# Nanobody substitutions against a Myxococcia SRPBCC protein

A lone lysine sits just ahead of three leucines and a proline in a loop of the target, an SRPBCC family protein from Myxococcia. This loop, another loop and nearby helix and strand residues formed the site for a 115-residue nanobody. All structures and binding effects described here were inferred by computation, and none was measured.

Target sequence (possibly a single domain): MEITISENFQVSADSIWNLLRDFGGLLKWNSGSIESVTVDGEGLGAVRTIGLPGGAILQEKLEAFDDSGRSFSYSFTGKLLLPFENYLATMTVIPTEEESCKVRWESTFDPGPLSEAQAKETIEGVYRSGLSDLRKAAEG

Starting nanobody: QVQLQESGGGLVQAGGSLRLSCAVSGITEIPDYEYWYRQAPGKQRELVAIIFIFGMKVYADSAKGRFTISRDNTKNTVYLQMDNLKPEDTAVYYCNAVHDNVSYWGQGTQVTVSS

Co-folded model of the target and the binder:
Amino acid sequence: MEITISENFQVSADSIWNLLRDFGGLLKWNSGSIESVTVDGEGLGAVRTIGLPGGAILQEKLEAFDDSGRSFSYSFTGKLLLPFENYLATMTVIPTEEESCKVRWESTFDPGPLSEAQAKETIEGVYRSGLSDLRKAAEG
Amino acid sequence: QVQLQESGGGLVQAGGSLRLSCAVSGITEIPDYEYWYRQAPGKQRELVAIIFIFGMKVYADSAKGRFTISRDNTKNTVYLQMDNLKPEDTAVYYCNAVHDNVSYWGQGTQVTVSS
């Protein structure tokens, strides 16, 4: 199944991209839900290990990076905190005007035991929470 | 060894309430995610609710507004509060927990709602 969320931001595309392009710098913008981040490796194939409340960890692998297109893709690796298989997500920053942009967060995955409606609610909830944090970090 | 123990099922009249419990033992960690299923005789198993370790909750349409999933982390126990019960809620209710990519199931508890 496929999920896409887009939100408009009142800052330049470069301002947003400077936060997103640093794969290990997740705490700079997604701080509301995340306690720690460490990265193993550099560039494609790098794995970020994300510490969550309650002692949980989430591991994400960098699958694609396009600096000029302001886009990157990541997958889940190692321990799964969601019952989804073949998860691949892409964040893209799209300039709209000089001091505004759109951030698109999209994914493809198999919903496992969840219905498509339940899986949509789960992923959109995660993405909207993350975009809320990004707005706080970027627009202040 | 991880074990799940369900309790709180029984017979209740329509419009009544029940609270199901699922106690997790054999680990001290909070499971990565936990859910309640139900299965009525002759029906497919239905996911009722999920709670994720990061606090998000998701409900089936049949449960929204009537059922509430919650967790007591100090007791490592997940609850399903079921309000305004209907005869169509009659089923065996199962809890399931997933931790470190391993799925654990309870034995199930019967809920019967009389009209």
């Amino acid at each position: 199944m496929e999920i896409t969320i887009s939100e408009n931001f009142q800052v330049s595309a470069d301002s947003i991209w400077n936060l997103l392009r640093d794969f290990g710098g997740l705490l700079k913008w997604n701080s509301g839900s995340i306690e720690s981040v460490t990265v193993d490796g550099e560039g494609l194939g790098a794995v970020r290990t994300i510490g969550l409340p309650g002692g949980a960890i989430l591991q994400e692998k960098l699958e694609a990076f396009d600096d000029s297109g302001r886009s990157f893709s990541y997958s889940f690796t190692g321990k799964l905190l969601l019952p989804f298989e073949n998860y691949l997500a892409t964040m893209t920053v799209i300039p709209t005007e000089e001091e505004s942009c759109k951030v698109r967060w999209e994914s493809t995955f198999d919903p496992g035991p969840l219905s498509e409606a339940q899986a949509k609610e789960t992923i959109e909830g995660v993405y909207r929470s993350g975009l809320s944090d990004l707005r706080k970090a970027a627009e202040g | 060894q991880v074990q799940l123990q369900e309790s709180g099922g029984g017979l209740v009249q329509a419009g009544g309430s029940l609270r199901l419990s699922c106690a997790v033992s054999g680990i001290t960690e909070i499971p990565d995610y936990e859910y309640w299923y139900r299965q009525a005789p002759g029906k497919q198993r239905e996911l009722v609710a999920i709670i994720f370790i990061f606090g998000m909750k998701v409900y089936a349409d049949s449960a929204k507004g009537r059922f509430t999933i919650s967790r007591d982390n100090t007791k490592n126990t997940v609850y399903l509060q079921m309000d305004n019960l209907k005869p169509e809620d009659t089923a065996v209710y199962y809890c399931n927990a997933v931790h470190d990519n391993v799925s654990y199931w309870g034995q199930g508890t019967q809920v019967t709602v009389s009209s």

Numbering runs sequentially along each chain, without an antibody scheme. A script chose the substitutions, always in the nanobody, and each design was compared with the current lead, initially the starting sequence.

## Design 1

Three aromatic residues were replaced by p.Tyr35Val, p.Phe52Gly and p.Phe54Leu. Tyr35 in CDR1 had rested on target Pro113. In CDR2, Phe52 had touched target Leu82, Pro83 and Thr122, and Phe54 had touched Leu82. The modelled interaction got weaker. No reliable pose emerged; lost nonpolar surface was a plausible cause, though no single substitution could be blamed.

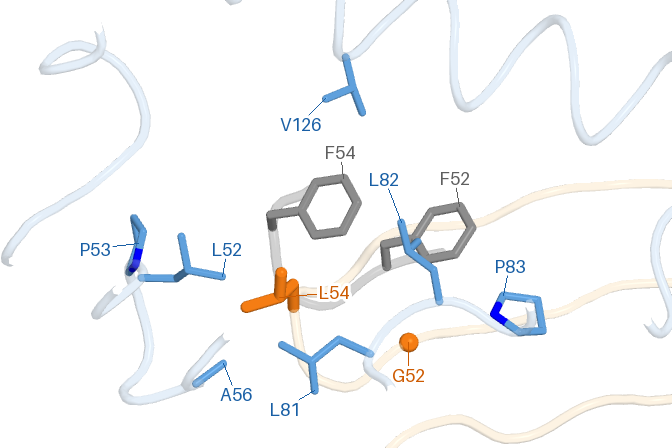
Positions of p.Phe54Leu and p.Phe52Gly near target Leu81, Leu82 and Pro83, with old side chains gray, new ones orange and target residues blue. Each close-up shows one of several predicted models, with close polar atoms joined by dashes; the description keeps to bonds found in a majority of the models.

## Design 2

On its own, p.Tyr35Gln replaced the ring lying against target Pro113. It was predicted to be deleterious, and the nanobody could not be placed with confidence. A flexible amide probably offered proline a poorer packing surface than an aromatic face.

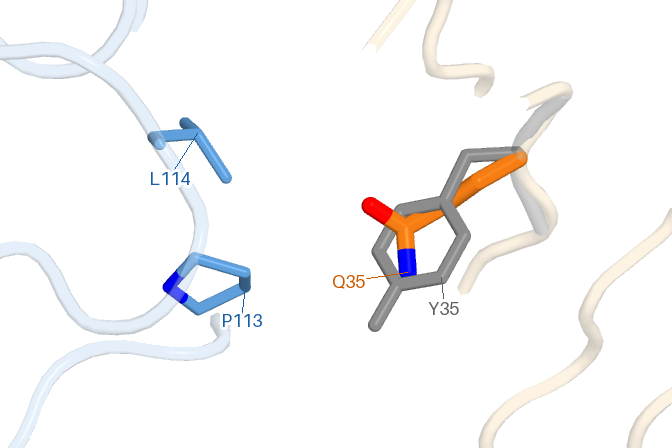
The p.Tyr35Gln variant laid onto the lead's pose, beside target Pro113 and Leu114.

## Design 3

This design combined p.Tyr33Ser, p.Phe52Ala and p.Tyr59Arg. Tyr33 in CDR1 had covered target Leu81, Leu82 and Pro83, Phe52 had spanned Leu82, Pro83 and Thr122, and Tyr59 in CDR2 had only grazed Gln118 and Glu121. The set was predicted to destabilize the complex severely. The pose was uncertain, perhaps because two rings had left the same hydrophobic loop.

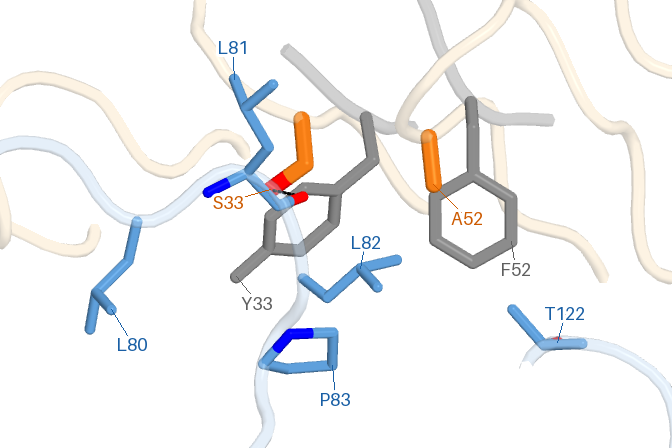
The p.Tyr33Ser and p.Phe52Ala substitutions near target Leu80 to Pro83 and Thr122.

## Design 4

With p.Tyr33His, a different ring took the position facing target Leu81, Leu82 and Pro83. The modelled interaction weakened, leaving no dependable pose. Histidine is smaller and more polar than tyrosine, so aromaticity alone seemed insufficient on this greasy surface.

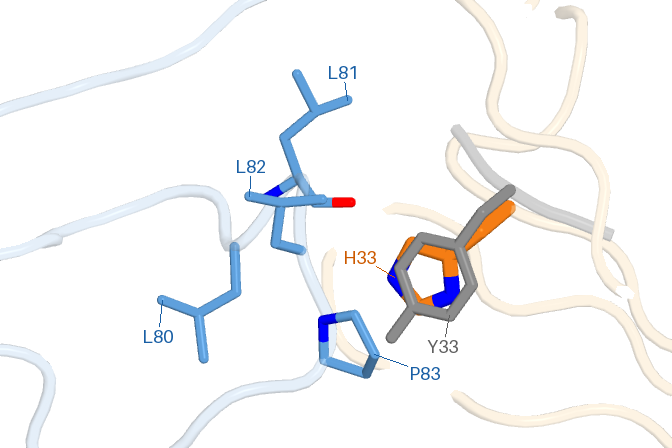
The p.Tyr33His substitution beside target Leu80 to Pro83.

## Design 5

Here p.Ile50Arg and p.Phe52Leu in CDR2 accompanied p.Asp100Asn in CDR3. Ile50 had brushed target Leu114, Phe52 had contacted Leu82, Pro83 and Thr122, and Asp100 had formed a salt bridge with Lys79. The combination was predicted to be strongly deleterious. No trustworthy pose was found, and the new charge near a leucine, the missing ring and the neutralized acid were all possible causes.

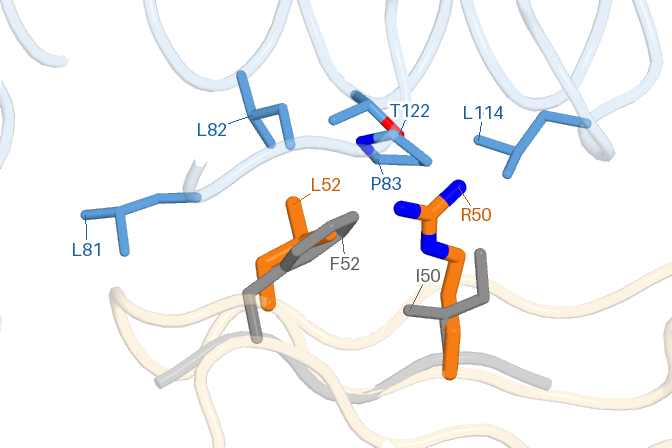
The variant with p.Phe52Leu and p.Ile50Arg laid onto the lead's pose, near target Leu82, Pro83, Leu114 and Thr122.

## Design 6

The substitution p.Val58Pro altered a CDR2 residue lying against Gln118 and Thr122 of the target helix. It was predicted to stabilize the complex, and this design became the current lead.

Pro58 kept only the Gln118 contact. Nanobody framework residue Leu47 gained packing on target Pro113 and a backbone hydrogen bond to Gln118, while nanobody Met56 lost target Val126. The compact ring may have let the nanobody settle differently against the helix.

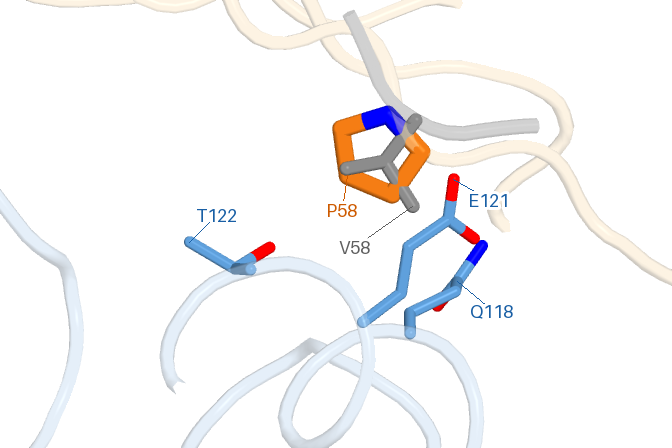
The p.Val58Pro substitution beside target Gln118, Glu121 and Thr122.

## Design 7

Next, p.Tyr33Trp enlarged the ring over target Leu81, Leu82 and Pro83. The modelled interaction got stronger, and the substitution was carried forward.

Trp33 retained those partners and also reached Leu80, while nanobody Leu47 picked up target Leu114. The broad indole probably buried more of the hydrophobic loop, consistent with the poorer showing of the smaller histidine.

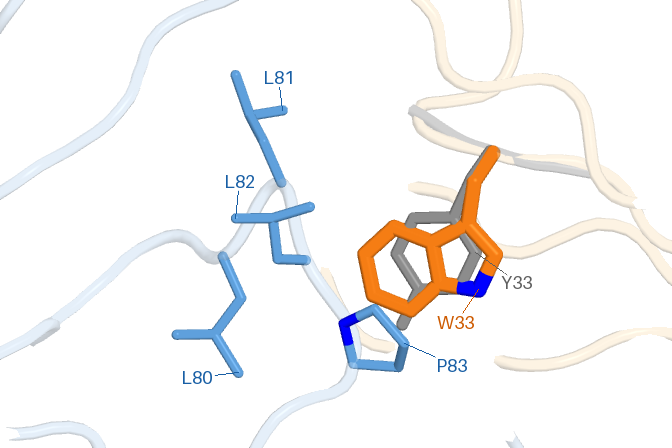
The p.Tyr33Trp substitution against target Leu80 to Pro83.

## Design 8

CDR2 received p.Ile53Val, p.Pro58Thr and p.Tyr59His. Ile53 had packed against target Ala56 and Leu81, Pro58 had met Gln118, and Tyr59 had skimmed Gln118 and Glu121. Together they were predicted to be beneficial, and all three entered the current lead.

Val53 kept the same partners, His59 only grazed Gln118, and Thr58 packed on Gln118 while hydrogen bonding to Glu121. Nanobody Ile50 gained target Pro83, and Met56 recovered Val126. Leu47 gave up Pro113 and its bond to Gln118, and nanobody Asn101 lost a hydrogen bond to the Gly78 backbone. The threonine hydroxyl may have helped, but its contribution was not isolated.

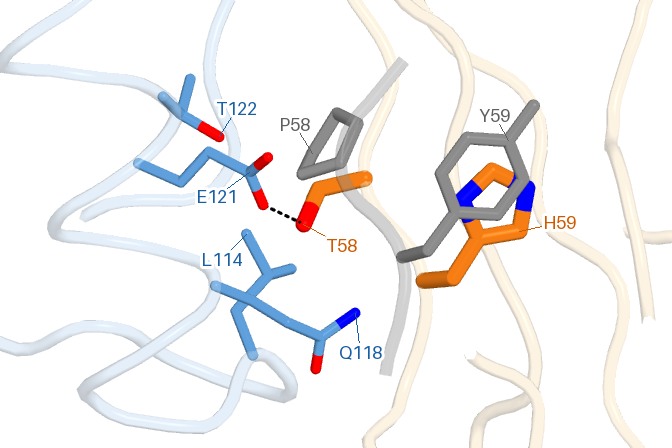
The p.Pro58Thr and p.Tyr59His substitutions near target Gln118, Glu121 and Thr122.

## Design 9

The single substitution p.Phe52Asn replaced the ring connecting target Leu82 and Pro83 with Thr122. Predicted binding became much weaker, with no convincing pose. A short polar amide presumably could not fill the largely nonpolar space between loop and helix.

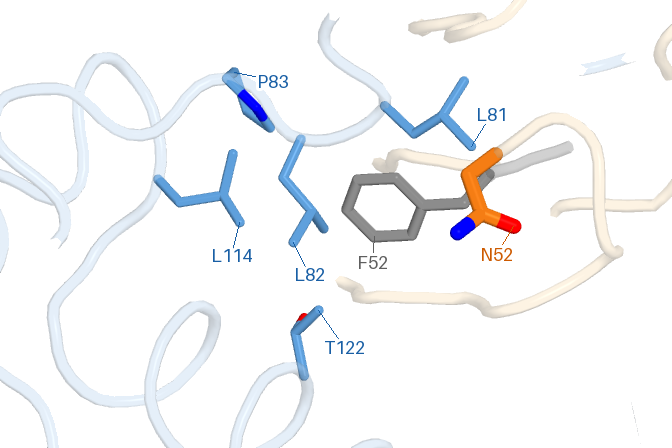
The p.Phe52Asn variant laid onto the lead's pose, near target Leu82, Pro83 and Thr122.

## Design 10

This design carried p.Tyr35Leu, p.Thr58Gly and p.Asn101His. Tyr35 had touched target Pro113, Thr58 had engaged Gln118 and Glu121, and Asn101 in CDR3 had been only marginally in contact with Gly78 and Leu80. Heavy destabilization of the complex was predicted. The pose was unresolved; losing both a ring and a hydroxyl anchor could have contributed, but the effects were inseparable.

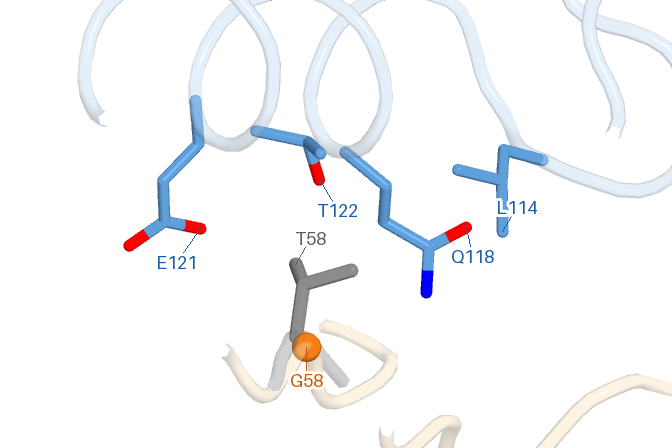
The p.Thr58Gly substitution near target Gln118, Glu121 and Thr122.

## Design 11

With p.Asp100Glu, the acid that packed against target Lys79 and formed a salt bridge with it grew longer. This was predicted to be neutral, and the lead kept Asp100. Glu100 preserved the salt bridge without the packing, suggesting that the flexible lysine could accommodate either length of acid.

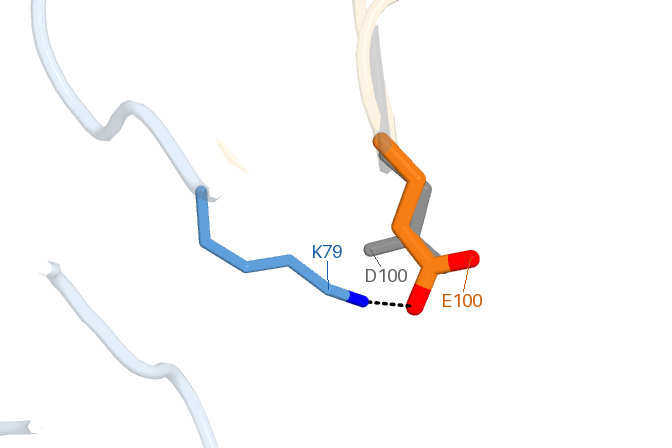
The p.Asp100Glu substitution beside target Lys79.

## Design 12

The substitution p.Thr58Tyr put an aromatic ring where threonine had touched target Gln118 and hydrogen bonded to Glu121. The modelled interaction got far weaker.

Tyr58 nevertheless packed on Leu114, Gln118 and Glu121 and hydrogen bonded to Thr122, including its backbone, while nanobody Asn101 regained its bond to Gly78. However, nanobody Leu47, Ile50 and Phe52 lost target Leu114, Pro83 and Thr122, respectively. The bulky ring apparently made its contacts at its neighbors' expense.

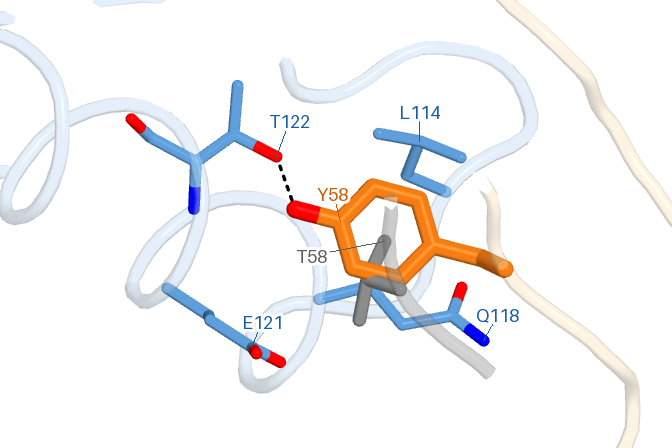
The p.Thr58Tyr substitution among target Leu114, Gln118, Glu121 and Thr122.

## Design 13

In this design, p.Trp33Arg exchanged the indole covering target Leu80 to Pro83 for a long, charged side chain. It was predicted to be highly deleterious.

Arg33 hydrogen bonded to the backbone of Leu80 and Leu81 but packed only on Pro83, which nanobody Ile50 no longer reached. Polar bonds seemed a poor trade for burying the leucines.

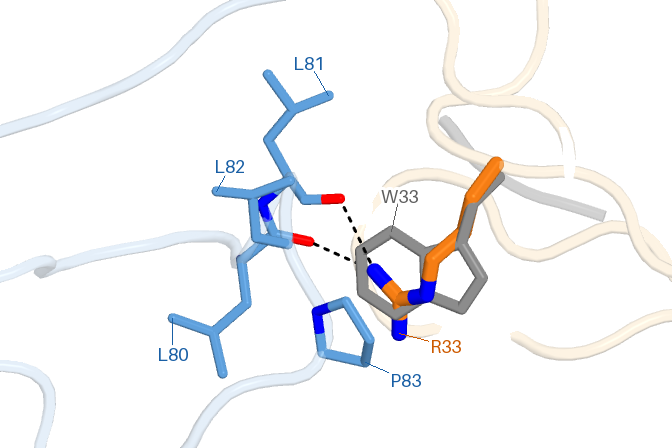
The p.Trp33Arg substitution beside target Leu80 to Pro83.

## Design 14

The CDR1 substitution p.Asp32Leu replaced an acid that paired with target Lys79 and leaned on Leu81. It was predicted to destabilize the complex greatly, and no credible pose remained. Although leucine might have suited Leu81, it could not balance the lysine's charge, which was the likely problem.

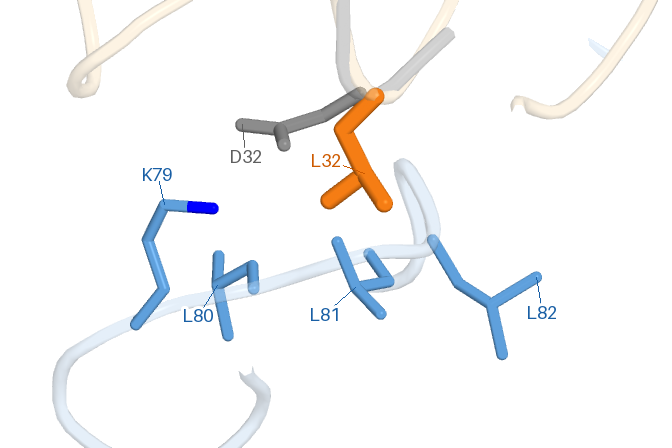
The p.Asp32Leu variant laid onto the lead's pose, near target Lys79 and Leu81.

## Design 15

Here p.Trp33Leu, p.Phe52Met and p.Asp100Trp came together. Trp33 had covered target Leu80 to Pro83, Phe52 had met Leu82, Pro83 and Thr122, and Asp100 had paired with Lys79. The modelled interaction weakened sharply.

Leu33 missed Leu80, Met52 held only Thr122, and Trp100 packed on Lys79 without a salt bridge. New contacts from nanobody Asp32, His59 and Asn101 to target Lys79, Gln118 and Gly78, respectively, did not compensate. Reduced loop coverage and the lost charge may both have mattered.

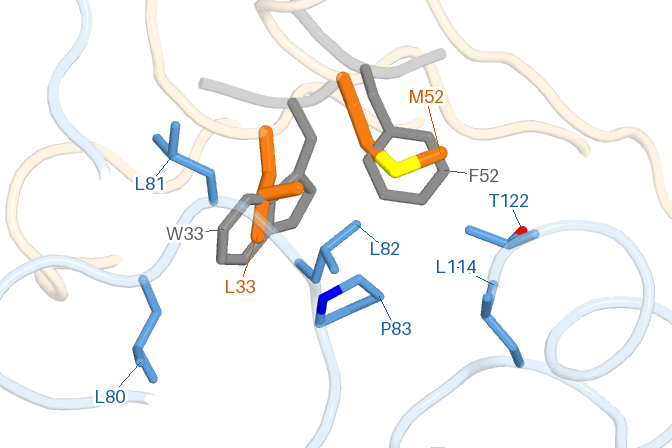
The p.Trp33Leu and p.Phe52Met substitutions near target Leu80 to Pro83 and Thr122.

## Design 16

With p.Thr58Asn, an amide replaced the small, branched residue contacting target Gln118 and Glu121. The effect was predicted to be deleterious.

Asn58 kept both interactions and added a hydrogen bond to Thr122, but nanobody Ile50 lost target Pro83. The contacts did not clearly explain the result; as with tyrosine, a larger side chain may have disturbed nearby packing.

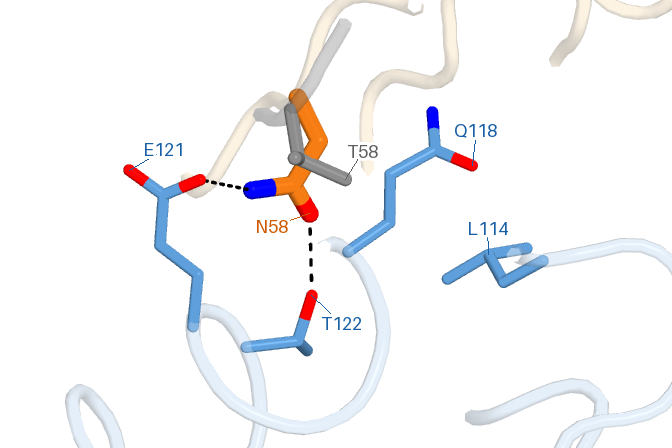
The p.Thr58Asn substitution beside target Gln118, Glu121 and Thr122.

## Design 17

This design joined p.Trp33Ala to two reversions, p.Val53Ile and p.His59Tyr. Trp33 had lain across target Leu80 to Pro83, Val53 had touched Ala56 and Leu81, and His59 had brushed Gln118. A large destabilization was predicted.

Ala33 made no lasting contact, whereas Ile53 kept the same partners and Tyr59 stayed peripheral. Nanobody Tyr35 and Ile50 also lost target Pro113 and Pro83, respectively. The missing indole was the likeliest cause, although the reversions were not tested separately.

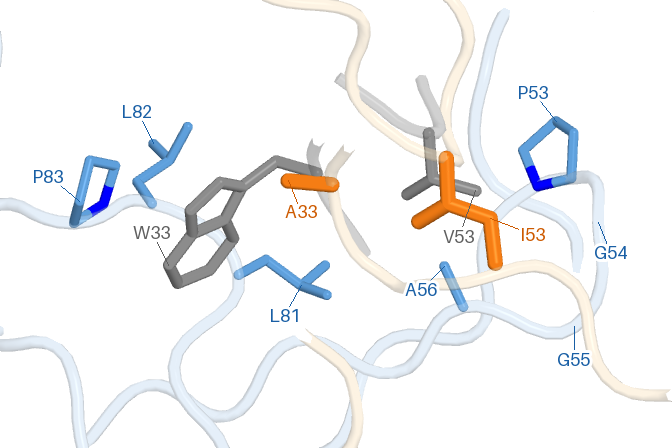
The p.Val53Ile and p.Trp33Ala substitutions near target Ala56, Leu81, Leu82 and Pro83.

## Design 18

The substitution p.Tyr35Asp placed an acid where the ring had rested on target Pro113. Modelled binding got weaker. Asp35 found no steady partner, and nanobody Ile50 lost target Pro83. Like glutamine, aspartate probably lacked the flat surface that suited the proline.

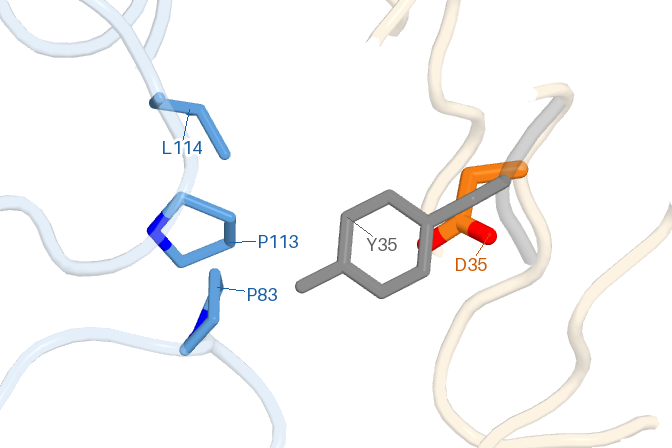
The p.Tyr35Asp substitution near target Pro83, Pro113 and Leu114.

## What the predictions favor

Design 8 was the best overall, with a confidently modelled interface and much stronger predicted binding than the start. It differed from the starting nanobody by p.Tyr33Trp, p.Ile53Val, p.Val58Thr and p.Tyr59His.

Final nanobody: QVQLQESGGGLVQAGGSLRLSCAVSGITEIPDWEYWYRQAPGKQRELVAIIFVFGMKTHADSAKGRFTISRDNTKNTVYLQMDNLKPEDTAVYYCNAVHDNVSYWGQGTQVTVSS

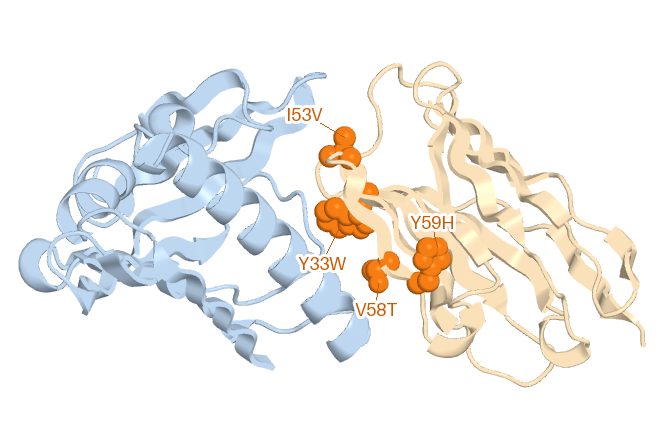
The whole final complex, with the target pale blue, the nanobody pale orange and side chains that differ from the start as orange spheres.

The predictions favored aromatic cover for the target's hydrophobic loops: tryptophan at nanobody position 33 over Leu80 to Pro83, phenylalanine at 52 between that loop and Thr122, and tyrosine at 35 on Pro113. Nanobody Leu47, Ile50, Val53, Phe54 and Met56 supplied surrounding nonpolar packing, though none was varied alone.

Target Lys79 was best met by acids, with aspartate at nanobody position 32 and either aspartate or glutamate at 100. Position 58 suited a compact residue against the target helix, such as proline or the threonine that bonded to Glu121.

The models argued against small or strongly polar replacements for the key rings, removing negative charge beside Lys79, and crowding position 58. Extra hydrogen bonds did not improve predicted binding when they came at the cost of hydrophobic packing.